The target is an RNase H type-1 domain-containing protein from Trifolium, possibly a single domain of it: MLVFWPRPSEDQVALNVDGSSYGNHGPAGYGGLIRNRQGLWISGFSGHINHADSLEAELLAIMHGLMLVWDYGYPNVSCISDCKNALRLIDLEPIFQPPKYIAIINAIQELISRDWNVSFVHTYREANQCADFMAKLGTKSMNNCFEIFTDIFLEPPTDLTSLLESDAEGTGYSRTNWTKARFCLGSCF

The starting binder is a nanobody of 124 residues, numbered sequentially rather than by an antibody scheme: QVQLQQSGGGLVQAGGSLRLSCAASGRGFGSRSFGWFRQAPGKEREFVGGIDAGGSSPTYADSVRGRFTISRDDAKATVYLQMNSLKPEDTAVYYCATTRLSQLTDDEEFYAIWGQGTQVTVSS

Predicted complex (target, then binder):
Amino acid sequence: MLVFWPRPSEDQVALNVDGSSYGNHGPAGYGGLIRNRQGLWISGFSGHINHADSLEAELLAIMHGLMLVWDYGYPNVSCISDCKNALRLIDLEPIFQPPKYIAIINAIQELISRDWNVSFVHTYREANQCADFMAKLGTKSMNNCFEIFTDIFLEPPTDLTSLLESDAEGTGYSRTNWTKARFCLGSCF
Amino acid sequence: QVQLQQSGGGLVQAGGSLRLSCAASGRGFGSRSFGWFRQAPGKEREFVGGIDAGGSSPTYADSVRGRFTISRDDAKATVYLQMNSLKPEDTAVYYCATTRLSQLTDDEEFYAIWGQGTQVTVSS
């Protein structure tokens, strides 16, 4: 099966986010990027946290990504994640929220509640490679002064250029373990 | 936070019709997808159909295609399940559910918010 970067609608920006972790409580990263419908870079971020699990990193990527889009003032955002569990957790009622993630979930819910339009899209990792790059850049970043920090990228990292062009051109990526497809808007053909 | 209040349902003769309603309270109705699920006694809960945030192309399980229609009314923040040509096999508790995803999915894991359930009973 081929999977593609999920383009935003004409009036949206696309926010791709991802988390990365070395093991269960090792160094972790979170990152993402903002692009218009043509795939042009608007901004990106890469963050490091000294000790986190993979789900915590995914949630931090959503939170920081939404904060960045909000700070730019875009009224319509499509937030794209490959983490099913993160996308489910952000909708949980307080009684069901795992204690470890309560603060991050509440921060994300507050961001969503603001006066803008946030939509969420699940994607496959093969179509989320730019965000994966940004998350891994954060995981590899070593700064002993802070437990957690975030860098903002006004220009794309040079090593990301070919992936950005691939997404913008509508390149399909192969999935090796195809099973019966789940329903998605983009797969209705 | 979003809450779902279901209404409709009840007892109907085979071949009859019912309309279920699912009213959402709270913000963000227009950016959400909604699914309808059902659970017959002693069976696993199954996807019946759903509607994406755009609302233009609802999708249905094979067992109900052509008999059931899903629609949404964004002004009323309400999703509907119109059930026609009902069969005894359609007897179940019906649930509406919603997800933050704008895209439609039949994967229950994405739905964190569920309505209370509505009994539908189709007699022979």
């Amino acid at each position: 099966m081929l999977v593609f970067w999920p383009r935003p609608s004409e009036d949206q920006v696309a926010l791709n986010v991802d988390g990365s972790s070395y093991g269960n409580h090792g160094p972790a990263g979170y990152g993402g990027l903002i692009r218009n419908r043509q795939g042009l870079w608007i901004s990106g971020f890469s963050g490091h946290i000294n000790h986190a699990d993979s789900l915590e990193a995914e949630l931090l990527a959503i939170m920081h990504g939404l904060m960045l889009v909000w700070d730019y003032g875009y009224p319509n955002v499509s937030c794209i994640s490959d983490c099913k569990n993160a996308l489910r957790l952000i909708d949980l009622e307080p009684i069901f929220q795992p204690p470890k993630y309560i603060a991050i979930i509440n921060a994300i819910q507050e961001l969503i509640s603001r006066d803008w339009n946030v939509s969420f899209v699940h994607t496959y990792r093969e179509a989320n490679q730019c965000a994966d790059f940004m998350a891994k850049l954060g995981t590899k970043s070593m700064n002993n002064c802070f437990e957690i920090f975030t860098d903002i990228f006004l220009e794309p990292p040079t090593d990301l250029t070919s992936l950005l062009e691939s997404d913008a051109e509508g390149t399909g990526y192969s999935r090796t373990n195809w099973t019966k497809a789940r329903f998605c808007l983009g797969s209705c053909f | 936070q979003v809450q779902l209040q279901q209404s409709g349902g009840g007892l109907v003769q085979a071949g009859g019709s019912l309309r279920l309603s699912c009213a959402a309270s709270g913000r963000g109705f227009g950016s959400r997808s909604f699914g309808w699920f059902r659970q017959a006694p002693g069976k696993e809960r199954e996807f019946v159909g759903g509607i994406d945030a755009g609302g233009s192309s609802p999708t249905y399980a094979d067992s109900v295609r052509g008999r059931f229609t899903i629609s949404r009314d964004d002004a009323k923040a309400t999703v509907y399940l119109q059930m026609n040509s009902l069969k005894p096999e359609d007897t179940a508790v019906y649930y509406c559910a919603t997800t933050r995803l704008s895209q439609l999915t039949d994967d229950e894991e994405f739905y964190a918010i569920w309505g209370q359930g509505t009994q539908v009973t189709v007699s022979s």

The site spans the target's helical residues K84, L87, R88, I90 and D91, the strand from N117 to H122, and the stretch around S113 to W116. The binder's CDR3 initially supplies most contacts, pairing with the strand and meeting K84, D91 and R182, while CDR1 reaches D91 and S113. All structures are predicted, and each binding outcome is computed from their interfaces rather than measured.

## Mutant 1: S31T

S31T, in CDR1, scores above the starting design and becomes the current lead. Serine only grazes the target's V118 and S119, whereas threonine packs against both. Its extra methyl group probably fills a little space beside the strand.

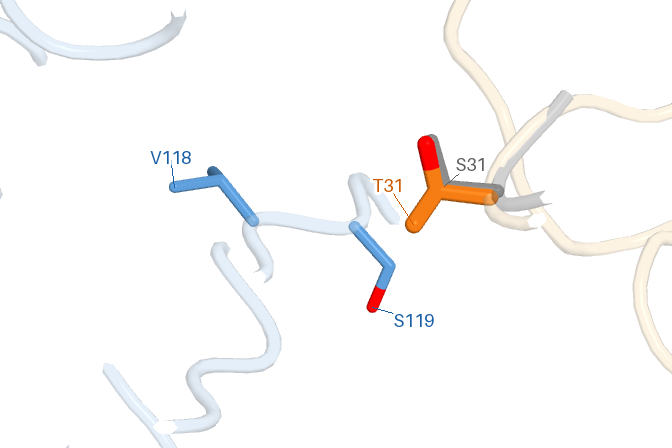
S31T beside target V118 and S119, with the old side chain gray, the new one orange and target residues blue. Throughout, dashed lines are the polar contacts of just the one model drawn; only those that persist from model to model count as bonds in the text.

## Mutant 2: L101R+F110D

L101R+F110D, in CDR3, is a poorer predicted binder than the current lead. R101 gives up leucine's packing on target F120 and V121, touches L87, and brings positive charge near K84. D110 trades aromatic packing on K84 and H122 for a salt bridge to K84, while the binder's D107 loses its own. Either mutation could be responsible.

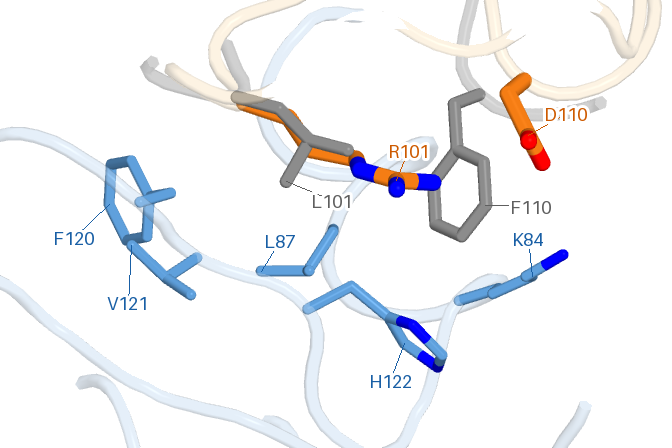
L101R+F110D with target K84, L87, F120, V121 and H122.

## Mutant 3: A112G

The predicted effect of A112G, in CDR3, is negative. Alanine rests against target D91, which glycine hardly reaches, and the binder's Q1 and T31 also lose packing. Removing the methyl group may both leave a gap and loosen the loop.

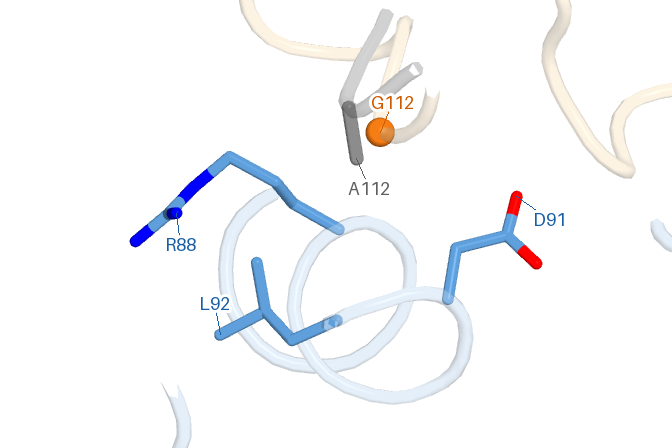
A112G with target R88, D91 and L92.

## Mutant 4: D107H

D107H is predicted to bind more weakly than the current lead. This CDR3 aspartate forms a salt bridge with target K84, whereas histidine finds no stable contact. The lost charge pairing is the likely cause.

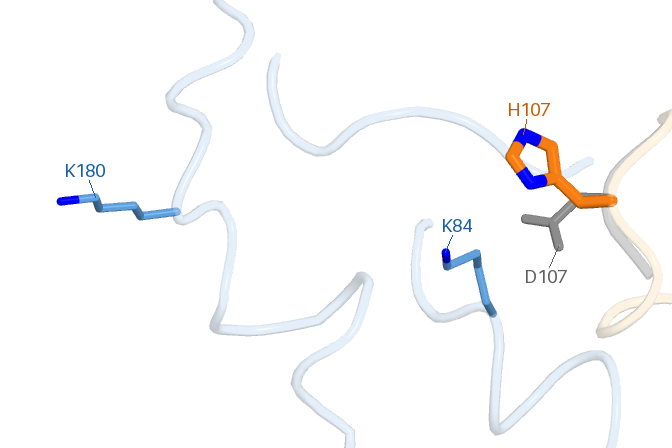
D107H with target K84 and K180.

## Mutant 5: T98H+S102L

T98H+S102L, in CDR3, scores far below the current lead. H98 loses threonine's faint contact with target D91. L102 keeps the backbone pairing with F120 but exchanges serine's side-chain hydrogen bond for packing on S119 and V121. The binder shifts, gaining contacts at target R182 to C184 while its T31 loses packing on the strand. The two mutations' effects cannot be separated.

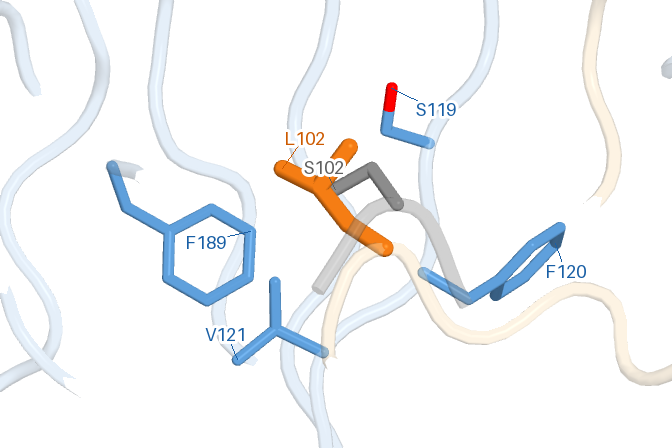
S102L with target S119, F120, V121 and F189.

## Mutant 6: R100V

R100V, in CDR3, is superior by the score and joins S31T in the current lead. Arginine forms a salt bridge with target D91 and packs on I90, D91, I112 and F120. Valine keeps the backbone hydrogen bond to D91 and packs on L87 and F120. A compact nonpolar side chain may suit this hydrophobic patch better, particularly as the binder's R32 already pairs with D91.

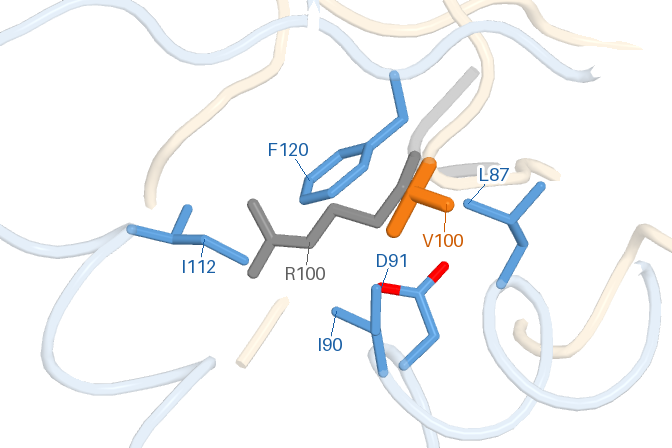
R100V with target L87, I90, D91, I112 and F120.

## Mutant 7: D106I+Y111F

D106I+Y111F scores level with the current lead and is not kept. In the lead, these CDR3 residues merely brush target R182 and R88, respectively, and neither replacement holds a contact. Both positions appear peripheral, although the binder's V100 loses packing on L87 and its E109 a hydrogen bond to R88.

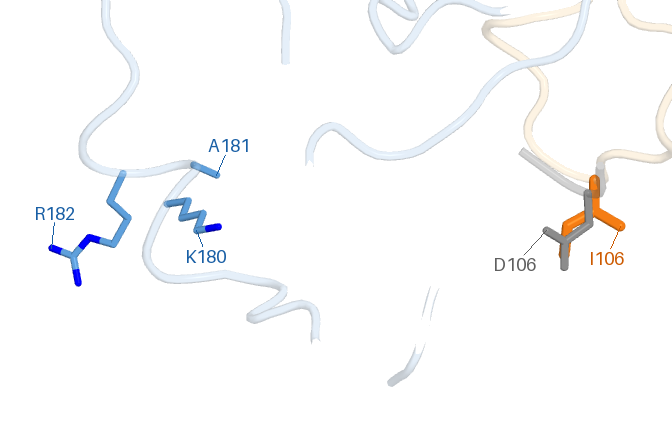
D106I with target K180, A181 and R182.

## Mutant 8: R32M

R32M, in CDR1, is predicted to bind much more weakly. Uncharged methionine cannot replace arginine's salt bridge to target D91 and makes no lasting contact. The binder's V100 and Q103 also lose hydrogen bonds to D91 and H122, suggesting that R32 helps seat CDR3.

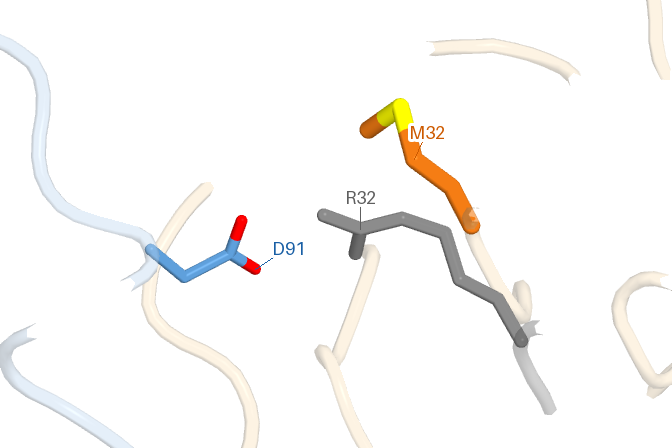
R32M with target D91.

## Mutant 9: T99Y+I113L

T99Y+I113L, in CDR3, is far inferior by the score. Y99, like threonine, scarcely touches target D91, and L113 loses isoleucine's packing there. The binder moves, gaining contacts with F183 and F189 but losing those of its L101 with H122 and its D107 with K84. Altered loop shape is a plausible cause, though neither mutation is tested alone.

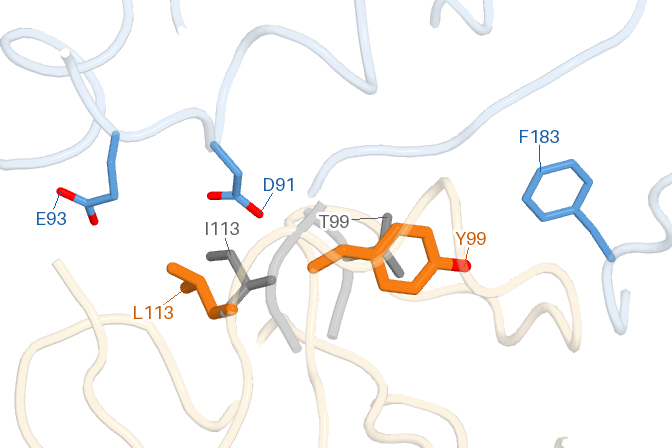
T99Y+I113L with target D91, E93 and F183.

## Mutant 10: R27S+D106E

The predicted effect of R27S+D106E is neutral, so the current lead stands. In CDR1, serine loses arginine's packing on target S113 and its hydrogen bond to the R114 backbone. E106 loses aspartate's marginal contact with R182. These outlying contacts seem to contribute little.

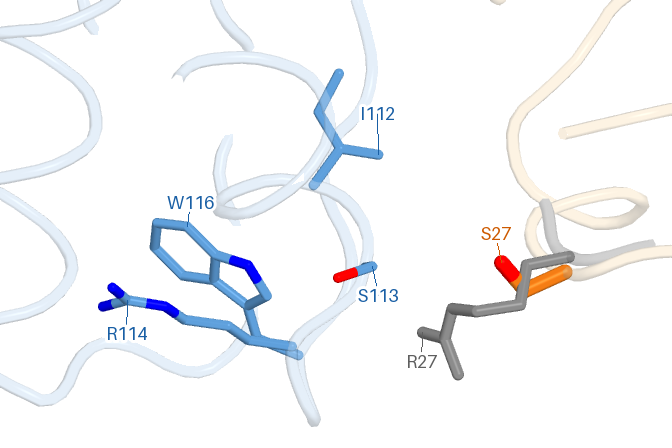
R27S with target I112, S113, R114 and W116.

## Mutant 11: R32K

R32K is a much poorer predicted binder. Lysine retains the salt bridge to target D91, but the binder's T31 loses its hydrogen bond and packing with V118, and its E109 loses packing on K84. D107 gains a salt bridge to target R182. Charge alone seems insufficient at position 32, where arginine's reach and flat guanidinium group may set the surrounding geometry.

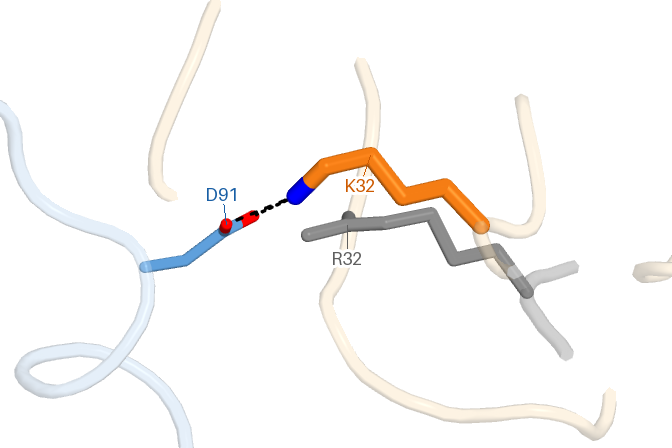
R32K with target D91.

## Mutant 12: D106Q

D106Q scores about the same as the current lead and is set aside. Aspartate only skims target R182, and glutamine has no settled partner. With isoleucine and glutamate also tolerated in double mutants, charge at this position appears unimportant.

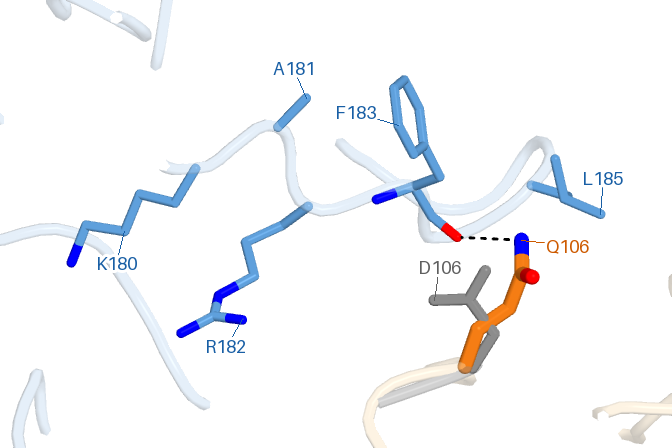
D106Q with target K180, A181, R182, F183 and L185.

## Mutant 13: S102T+F110W

S102T+F110W is predicted to bind more tightly, and both mutations enter the current lead. T102 preserves serine's hydrogen bonds with target F120 and adds packing on S119. W110 keeps phenylalanine's contacts with K84 and H122 and extends to L87 and R88, while the binder's V100 and E109 lose some packing. The larger ring plausibly covers more of the gap between helix and strand, but the gain belongs to the pair.

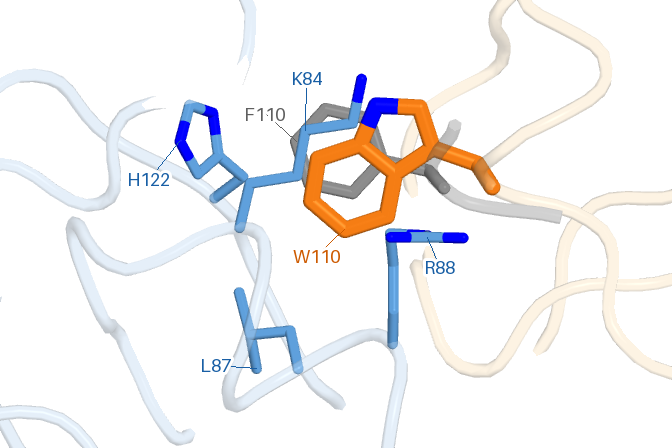
F110W with target K84, L87, R88 and H122.

## Mutant 14: L101Y

The predicted effect of L101Y is strongly negative. Leucine packs on target F120, V121 and H122, whereas tyrosine exchanges F120 for L87. The binder's R27, T31 and W110 also lose contacts, so the bulky ring may disturb the fit beyond its own position.

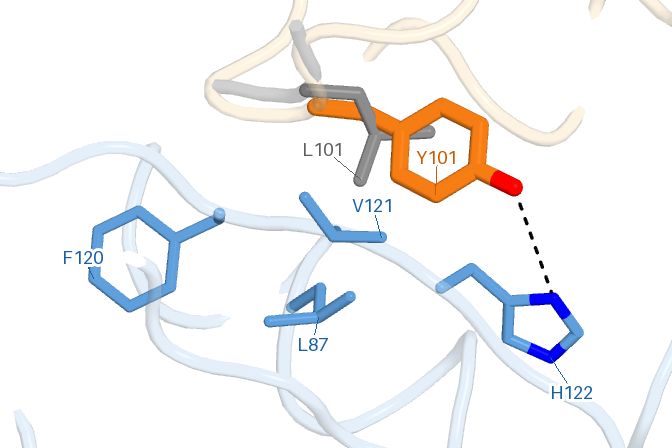
L101Y with target L87, F120, V121 and H122.

## Mutant 15: T102W

T102W is comparable to the current lead by the score and is not adopted. Tryptophan keeps the packing on target S119 and the backbone pairing with F120 but lacks threonine's side-chain hydrogen bond, while new packing appears elsewhere. The position evidently has room for bulk, and its hydroxyl seems dispensable.

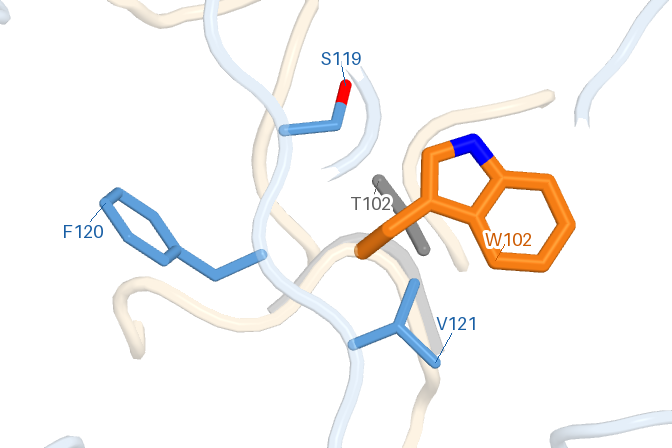
T102W with target S119, F120 and V121.

## Mutant 16: L101A

L101A scores below the current lead. Alanine makes only glancing contact with target F120 and none with V121 or H122, and the binder's T31 and T102 lose strand contacts too. Every replacement tried at position 101 gives up packing on F120, which suggests that leucine's size and shape matter.

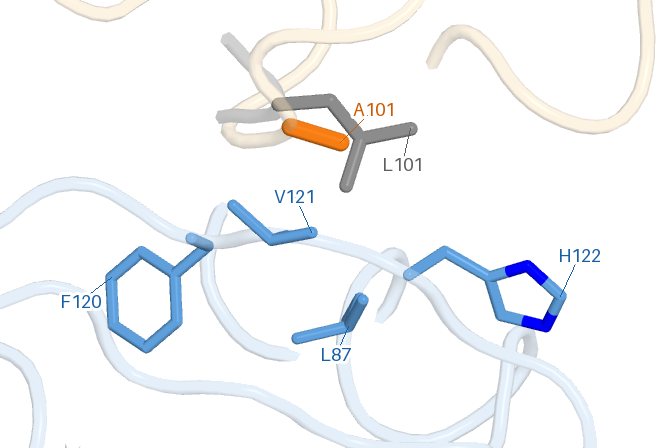
L101A with target L87, F120, V121 and H122.

## Mutant 17: R27L

R27L leaves predicted binding essentially unchanged and is not retained. Arginine's hydrogen bonds to the backbone of target R114 and W116 give way to leucine's packing on S113. Together with the serine variant, this suggests a permissive position.

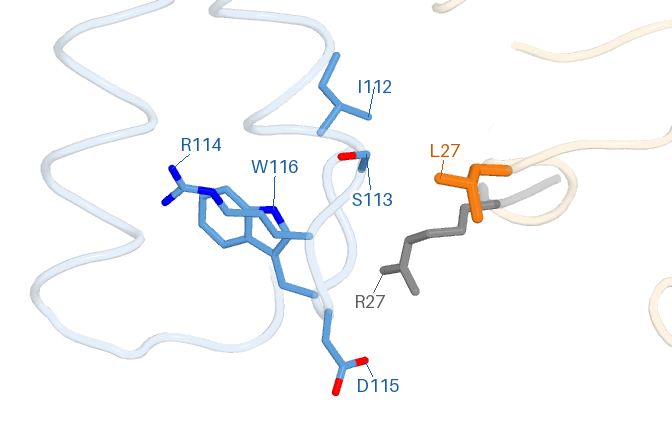
R27L with target I112, S113, R114, D115 and W116.

## What the predictions favor

The best design, S31T+R100V+S102T+F110W, scores far above the start and has a confidently modelled interface: QVQLQQSGGGLVQAGGSLRLSCAASGRGFGTRSFGWFRQAPGKEREFVGGIDAGGSSPTYADSVRGRFTISRDDAKATVYLQMNSLKPEDTAVYYCATTVLTQLTDDEEWYAIWGQGTQVTVSS

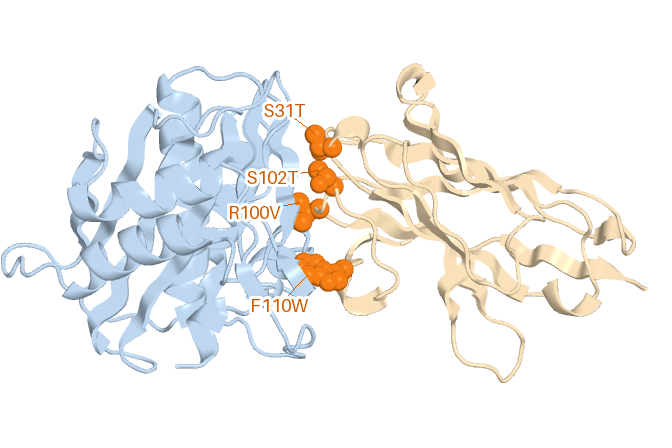
The final complex, with the target pale blue, the binder pale orange and the side chains that differ from the start as orange spheres.

Along the target's V118 to H122 strand, the predictions favor threonine at binder position 31, leucine at 101, and backbone pairing from 102 to F120, with some freedom in that side chain. Position 100 does better with compact valine than with arginine. On the helix, target D91 calls for arginine at binder position 32 and packing from A112, with I113 alongside. Target K84 favors an acidic partner at 107, and a large aromatic residue at 110 spans helix and strand, tryptophan being favored in combination with T102.

Binder positions 27 and 106, and probably 111, tolerate change without predicted gain. The predictions argue against replacing R32, even with lysine, shrinking or enlarging L101, placing glycine at 112, or removing the charge at 107. L101R+F110D is also disfavored, as are T98H+S102L and T99Y+I113L, which both alter the base of CDR3 and shift the binder on the target.